Mutating a minibinder against a MarR family regulator

The target was a MarR family transcriptional regulator from Comamonadaceae.

Target sequence: MTNIESIQKLIPITENALKVRDWERSNLPIEQSALALDLFLVIAYNTIKSKPLTLKLLFHTIDFSEAGIRKHLKRLLADGWCSLEGAEHDKRLRLVVAQPKMLNALTNYSEILKDAFGNKAQTV

Starting binder sequence: DDEVRELRRLVRSADFSPEDRDIFEDFLDLLEEVESVFAGSDSPEARQLYYLLLRYFRLYLFFAILENS

Backbone model:
Amino acid sequence: MTNIESIQKLIPITENALKVRDWERSNLPIEQSALALDLFLVIAYNTIKSKPLTLKLLFHTIDFSEAGIRKHLKRLLADGWCSLEGAEHDKRLRLVVAQPKMLNALTNYSEILKDAFGNKAQTV
Amino acid sequence: DDEVRELRRLVRSADFSPEDRDIFEDFLDLLEEVESVFAGSDSPEARQLYYLLLRYFRLYLFFAILENS
Repeated sequence: MTNIESIQKLIPITENALKVRDWERSNLPIEQSALALDLFLVIAYNTIKSKPLTLKLLFHTIDFSEAGIRKHLKRLLADGWCSLEGAEHDKRLRLVVAQPKMLNALTNYSEILKDAFGNKAQTV
Repeated sequence: DDEVRELRRLVRSADFSPEDRDIFEDFLDLLEEVESVFAGSDSPEARQLYYLLLRYFRLYLFFAILENS
């Protein structure tokens, strides 16, 4: 197979990947940051599993600096993506909980990824 | 590639339906094909595509695990 033929076979999957990236830029608070994406996903995942994290555990879970995590978390809180909520058994513990805005965005993200890379993307 | 190998191990160890597992295995095969293209051509564009697709595979897998839990 020639190098040109190999590249041409990748055009449909490339177009789908760029569509997802355009959607990300318009709809998610991740600013092309691996830290921001990890933070977004970790908060949402643990809320969905009904085991939201304390701030302490969040800092231990995300492999980035505490300063970087705090910067992005402050923005997520200010823009209503998540909230700090008191733990039921210890009100001094603050749990980072995804708000409906974050969960709705994740539902849409999952759907666009399935549309771009589901059975149709894999058969090309 | 070590990343694709690790992900394939994860897919095979997770409790996915046979249909979902086939989708993920096919996507991993595609990632290997893309990797082969950039290794053979030393193309920065092909390398960027590989890492973008790898990122989206990880996200797709993440959502599939969430749905199974």

All structures were computed, and each binding outcome is a prediction drawn from a modeled interface, not a measurement.

The first design changed the binder's leucine 53 to valine, in helix 3, where the leucine had rested against target Ile13. The predicted outcome was a gain in binding. Val53 kept Ile13 and added the target's Thr14 and Phe117, while binder Glu33 traded a salt bridge with target Lys9 for a hydrogen bond to Ser6. The shorter side chain may have let the helices settle together more closely. This design became the template.

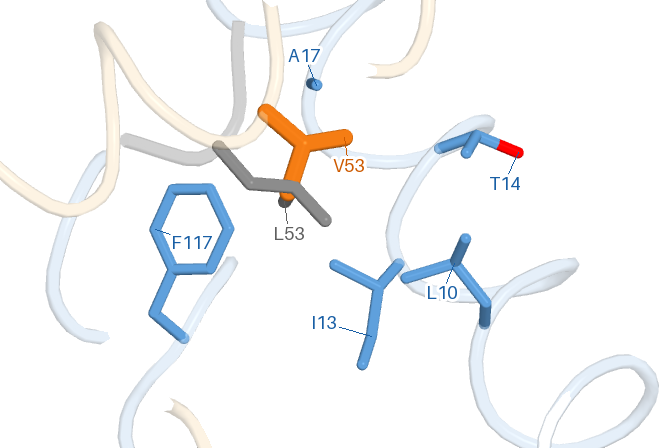
Leucine 53 to valine, with the old side chain in gray, the new one in orange, and target residues including Ile13, Thr14 and Phe117 in blue. In every panel, a dashed line is a polar contact in that particular model; some don't hold up in repeat predictions, and the text doesn't count them.

Next came serine 69 to leucine, at the binder's C-terminus, where the serine had grazed target Lys49. This variant was predicted to bind less tightly than the template. Leu69 only brushed target Tyr45, and binder helix 2 lost packing on the target's Ser6 and Ile7. A hydrophobic side chain probably found little to bury itself against here.

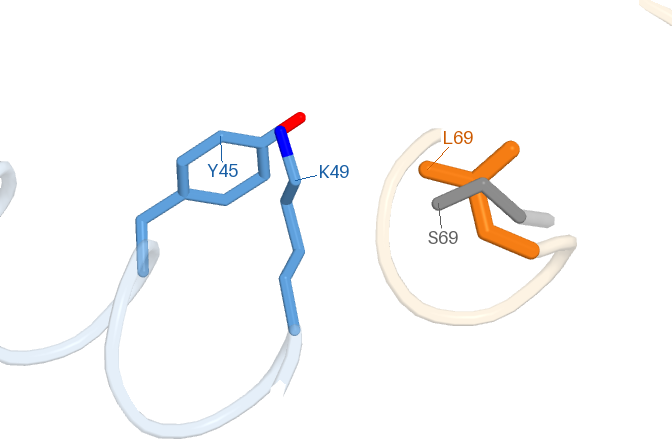
Serine 69 to leucine, with target Tyr45 and Lys49.

Phenylalanine 38 to tyrosine was paired with leucine 52 to threonine. Binder Phe38 had touched target Ile7 and Leu10, and binder Leu52 had touched target Ala17 and Arg21. The pair rendered the binder less potent in the model. Tyr38 retained only Leu10, and Thr52 made just glancing contacts. Both mutations added a hydroxyl where nonpolar packing had been, so either could have been responsible.

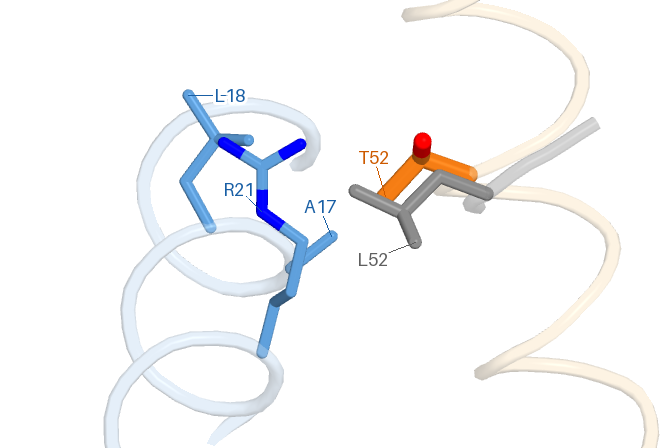
Leucine 52 to threonine, with target Ala17, Leu18 and Arg21.

Valine 34 to phenylalanine was modeled with phenylalanine 57 to tryptophan. Binder Val34 had lain against target Ser6 and Ile7, and binder Phe57 had skimmed target Phe117. Predicted binding appeared unaffected, and the template was kept. Phe34 moved to target Leu10, while Trp57 packed more fully on Phe117. A gain at one site may have offset a loss at the other.

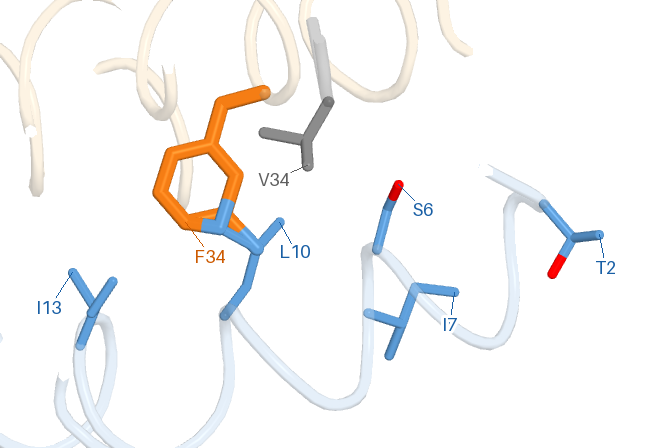
Valine 34 to phenylalanine, near target Ser6, Ile7 and Leu10.

Tyrosine 60 to phenylalanine removed the hydroxyl from a binder ring that sat against target Leu113, Lys114 and Phe117. Per the model, binding moved downward from the template. Phe60 kept all three partners and added target Gly118, so local contacts did not explain the loss. Farther away, binder Val34 slipped off target Ser6 and Ile7.

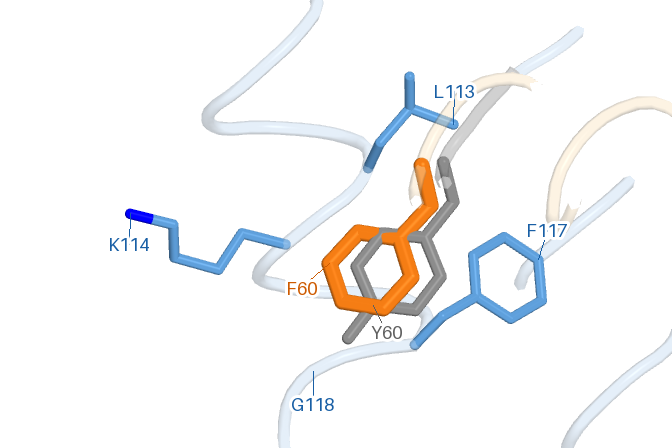
Tyrosine 60 to phenylalanine, with target Leu113, Lys114, Phe117 and Gly118.

The next design combined phenylalanine 38 to isoleucine with valine 53 to tyrosine. Binder Phe38 had covered target Ile7 and Leu10, and binder Val53 had met target Ile13, Thr14 and Phe117. The computed outcome was a large loss of binding. Ile38 had no lasting contact, and Tyr53 reached target Leu10 and hydrogen-bonded to Thr14 but gave up Phe117. The tyrosine may have been too bulky, though its effect could not be separated from that of Ile38.

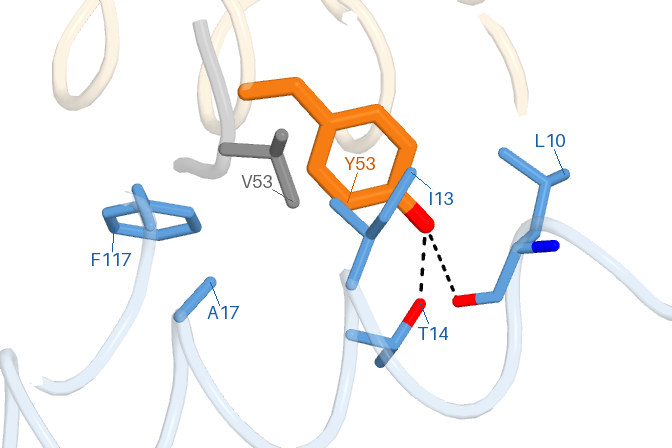
Valine 53 to tyrosine, near target Leu10, Ile13, Thr14 and Phe117.

Leucine 59 to tryptophan came with phenylalanine 63 to isoleucine. Binder Leu59 had touched target Leu37 and Tyr109, and binder Phe63 had nestled among target Leu106, Tyr109, Ser110 and Leu113. This variant was predicted to bind far less tightly than the template. Trp59 shifted to the target's Leu41, Val42 and Tyr45, while Ile63 scarcely reached its neighbors. Poor filling of this largely hydrophobic pocket was a likely cause.

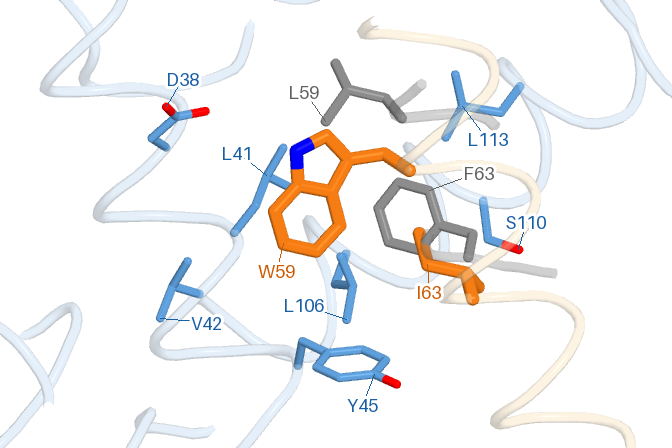
Leucine 59 to tryptophan and phenylalanine 63 to isoleucine, near target Leu41, Tyr45, Leu106 and Leu113.

Isoleucine 23 to valine shortened a side chain in binder helix 2 that had touched target Asn119. In the model, it rendered the binder neither more nor less potent, and it was not carried forward. Val23 made no persistent target contact, suggesting that the contact with Asn119 had contributed little.

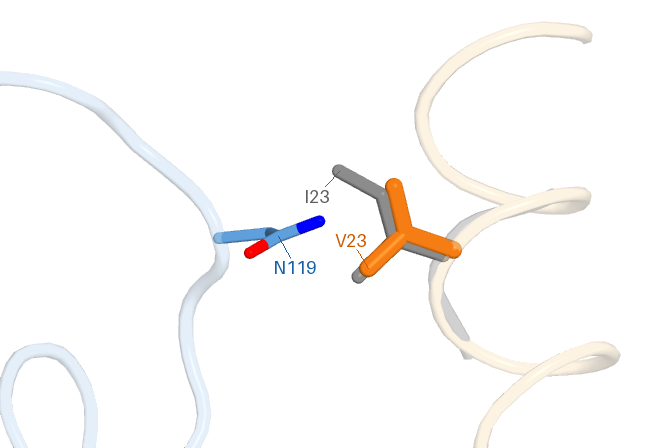
Isoleucine 23 to valine, with target Asn119.

Phenylalanine 63 to leucine was modeled alone, replacing the binder ring that lay among target Leu106, Tyr109, Ser110 and Leu113. It appeared to impair predicted binding. Of those four, Leu63 held only Ser110. As with isoleucine earlier, a smaller aliphatic group seemed unable to span the pocket that the ring had filled.

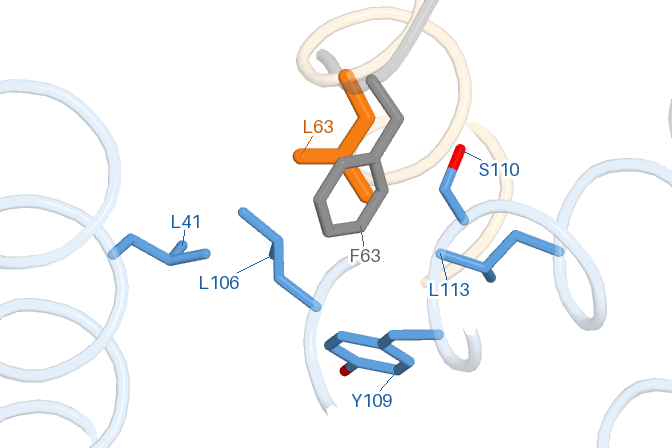
Phenylalanine 63 to leucine, near target Leu106, Tyr109, Ser110 and Leu113.

Alanine 46 to valine and leucine 66 to methionine altered opposite ends of binder helix 3. Ala46 had made no regular target contact, and Leu66 had leaned on target Tyr45. Per the model, binding moved upward. Val46 still had no partner and Met66 stayed on Tyr45, but the binder's Leu30, Leu49 and Phe63 picked up target Leu10, Thr14 and Leu41, respectively. The salt bridge from binder Arg55 to target Glu24 was lost. A small repositioning may have improved the packing, though neither mutation could be credited alone. Both joined Val53 in the new template.

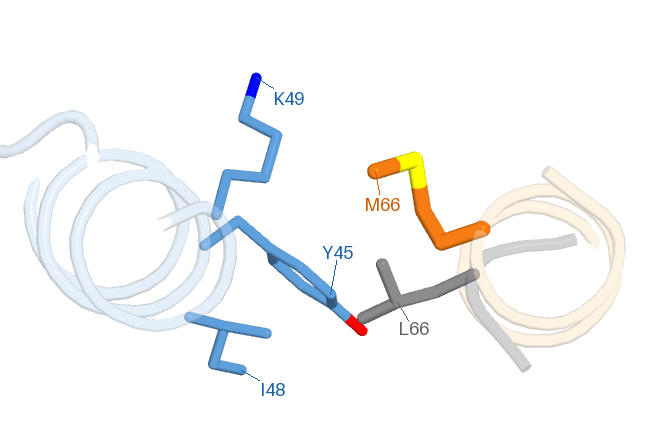
Leucine 66 to methionine, with target Tyr45, Ile48 and Lys49.

Aspartate 26 to serine was combined with valine 37 to isoleucine in binder helix 2. Asp26 had no regular partner, while Val37 had touched target Thr2 and Ile7. The predicted outcome was a loss of binding. Ser26 stayed off the interface, Ile37 kept only Ile7, and binder Val53 lost target Phe117. Extra bulk at position 37 may have disturbed the fit, but this was not tested alone.

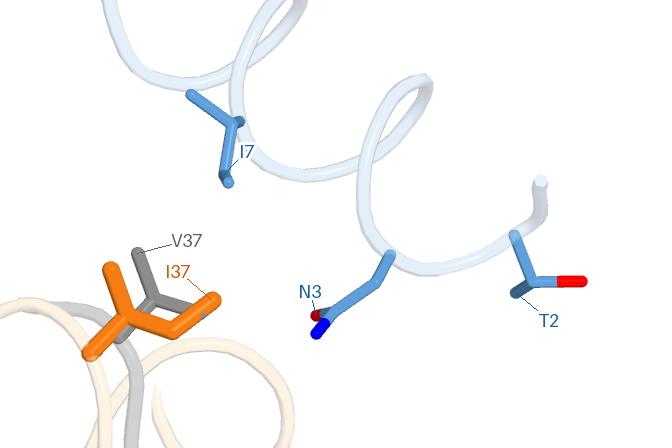
Valine 37 to isoleucine, with target Thr2, Asn3 and Ile7.

Leucine 30 to glutamine replaced a binder side chain lying across target Ser6, Lys9 and Leu10. This variant was predicted to bind less tightly than the template. Gln30 merely grazed Lys9, although binder Leu31 now touched target Leu10. A polar amide was probably a poor substitute for leucine against this helix face.

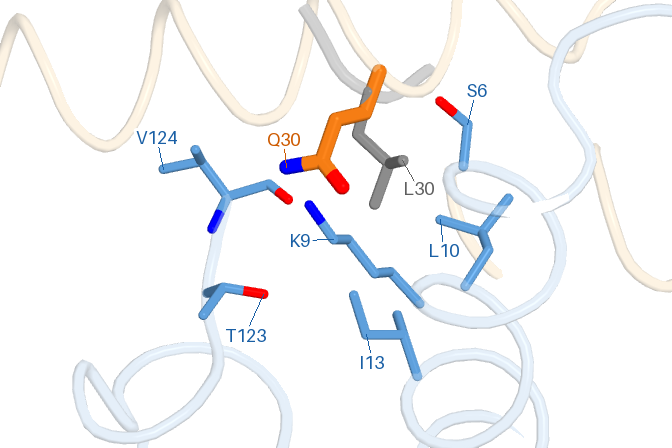
Leucine 30 to glutamine, near target Ser6, Lys9 and Leu10.

Valine 34 to isoleucine was then tried with serine 69 to leucine. Binder Val34 had touched target Ser6 and Ile7, and binder Ser69 had no stable partner in this template. The pair rendered the binder less potent in the prediction. Ile34 moved to target Leu10, which binder Leu30 lost, and Leu69 stayed unengaged. The larger residue at position 34 may have displaced its neighbor, but Leu69 had already been unfavorable alone.

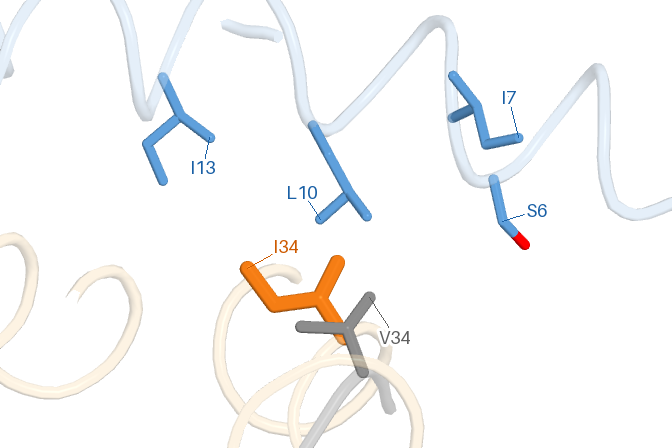
Valine 34 to isoleucine, near target Ser6, Ile7 and Leu10.

Phenylalanine 38 to tyrosine was modeled with tyrosine 56 to methionine. Binder Phe38 had touched target Ile7 and Leu10. Binder Tyr56 had sat among target Ala17, Val20, Arg21, Glu24, Leu113 and Phe117, hydrogen-bonding to Glu24. The pair appeared to impair predicted binding severely. Met56 kept those neighbors without the hydrogen bond, and Tyr38 again lost Ile7. Losing the rigid ring and hydroxyl at position 56 plausibly mattered, although Tyr38 may have shared the cost.

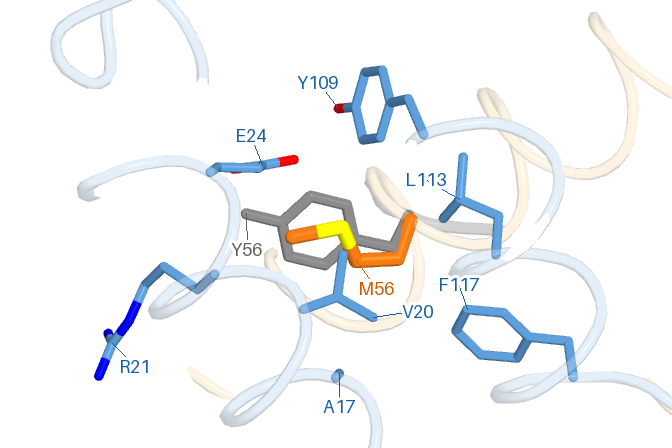
Tyrosine 56 to methionine, near target Val20, Arg21, Glu24 and Phe117.

Serine 41 to threonine changed a binder loop residue with no lasting target contact. Per the model, binding moved downward. Thr41 also stayed clear of the target, and contacts elsewhere were both gained and lost, leaving no clear explanation.

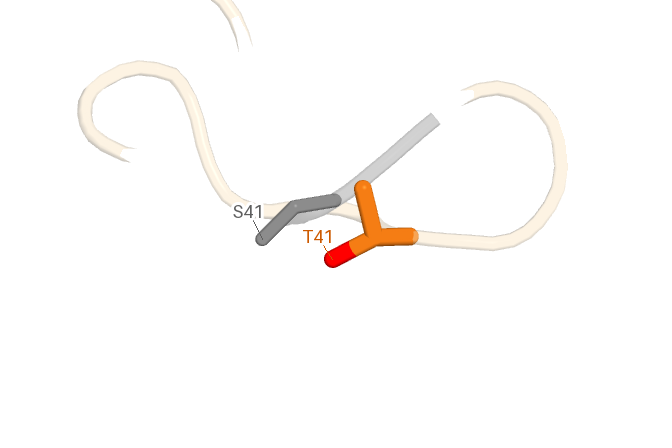
Serine 41 to threonine, with no target residue close enough to be drawn.

Valine 34 to methionine was paired with phenylalanine 62 to tryptophan. Binder Val34 had met target Ser6 and Ile7, and binder Phe62 had met target Leu41 and Tyr45. The computed outcome was a loss of binding. Trp62 kept both partners, while Met34 moved to target Leu10 and binder Phe38 lost target Ile7. Larger residues at position 34 seemed to rearrange the packing, but their cost was never isolated.

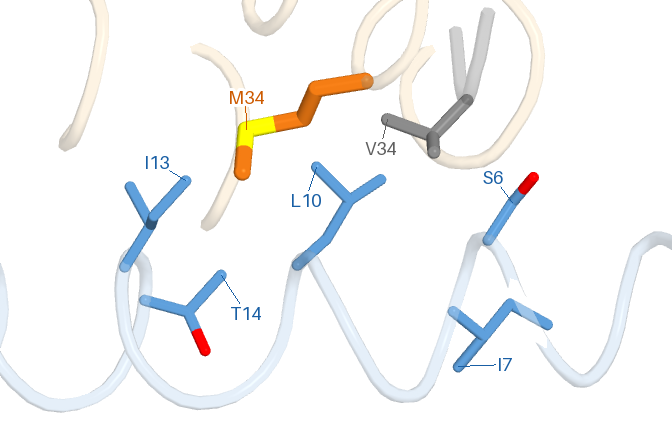
Valine 34 to methionine, near target Ser6, Ile7 and Leu10.

Glutamate 67 to arginine reversed the charge of a binder residue that had hydrogen-bonded to target Ser110 and formed a salt bridge with target Lys114. This variant was predicted to bind less tightly than the template. Arg67 kept the hydrogen bond but lost the salt bridge, and its positive charge was probably unwelcome beside the lysine.

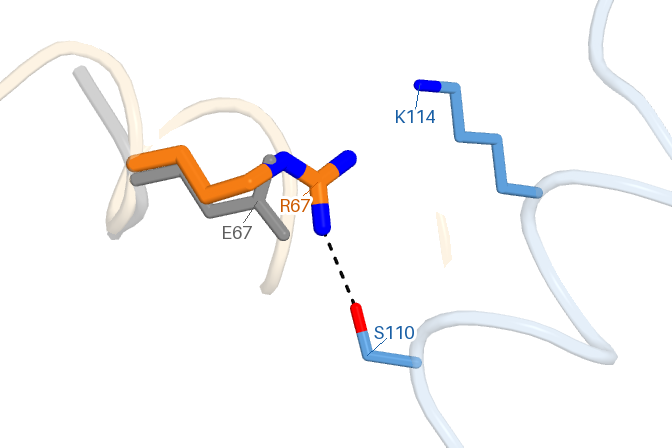
Glutamate 67 to arginine, with target Ser110 and Lys114.

Leucine 52 to threonine returned on its own, at a binder site now packed against target Ala17, Leu18 and Arg21. It rendered the binder less potent in the model. Thr52 hardly reached those three, and binder Val53 lost target Ile13 and Phe117. Threonine was likely too short and polar for this patch.

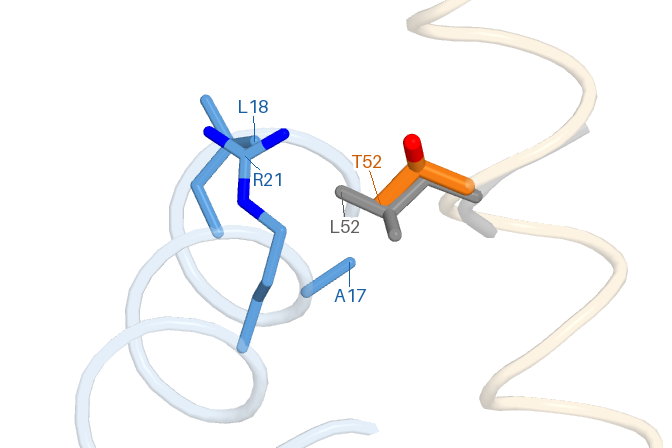
Leucine 52 to threonine, with target Ala17, Leu18 and Arg21.

Phenylalanine 38 to leucine was modeled with leucine 49 to phenylalanine. Binder Phe38 had touched target Ile7 and Leu10, and binder Leu49 had touched target Thr14 and Leu18. Predicted binding appeared unchanged, so the template stayed. Leu38 left the interface, while Phe49 covered target Leu10 and Thr14 and binder Val46 reached target Ile7. These contacts may have compensated for the missing ring.

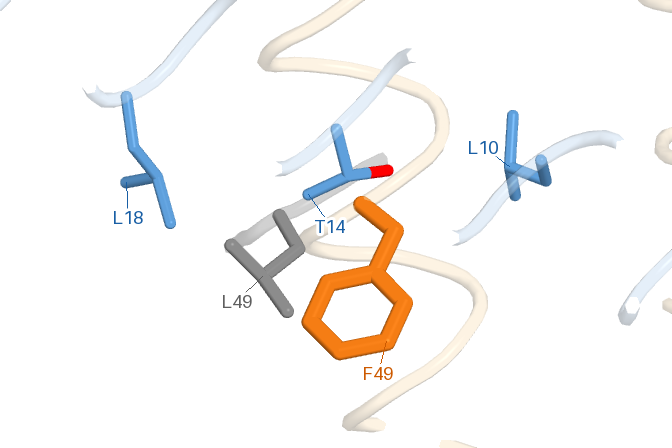
Leucine 49 to phenylalanine, with target Leu10, Thr14 and Leu18.

The best design carried leucine 53 to valine, alanine 46 to valine and leucine 66 to methionine. It was predicted to bind far better than the starting binder, through a confidently modeled interface.

Final binder sequence: DDEVRELRRLVRSADFSPEDRDIFEDFLDLLEEVESVFAGSDSPEVRQLYYLVLRYFRLYLFFAIMENS

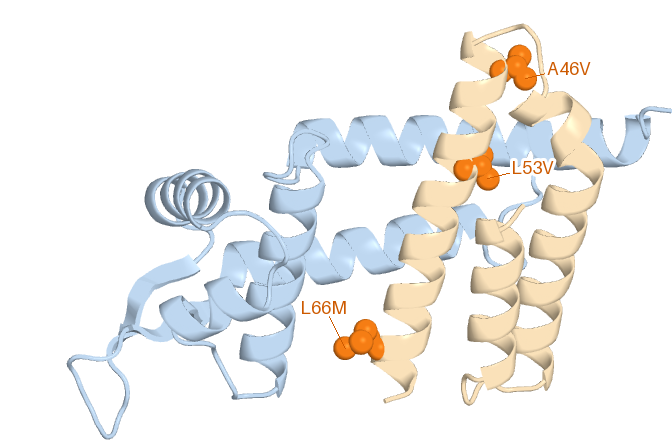
The final complex, with the target in pale blue, the binder in pale orange, and side chains that differ from the start as orange spheres.

Overall, the predictions favored a closely fitted hydrophobic face on binder helices 2 and 3. Its aromatic core was Tyr56, hydrogen-bonded to target Glu24, Tyr60 against target Leu113, Lys114 and Phe117, and Phe63 in the pocket by target Leu106 and Tyr109. Along the target's first helix, they favored leucines at binder positions 30 and 52, compact valines at 34, 37 and 53, and nonpolar cover for target Ile7 and Leu10, supplied by binder Phe38. They also favored an acidic residue at binder position 67, facing target Lys114, and binder Val46 and Met66 as a pair.

The predictions disfavored polar replacements at binder positions 30 and 52, a smaller aliphatic residue at 63, removal of the hydroxyl at 60, a positive charge at 67, threonine at 41 and leucine at 69. Tyrosine at 53, methionine at 56 and tryptophan at 59 also warranted caution, since each accompanied a large predicted loss, though only alongside a second mutation.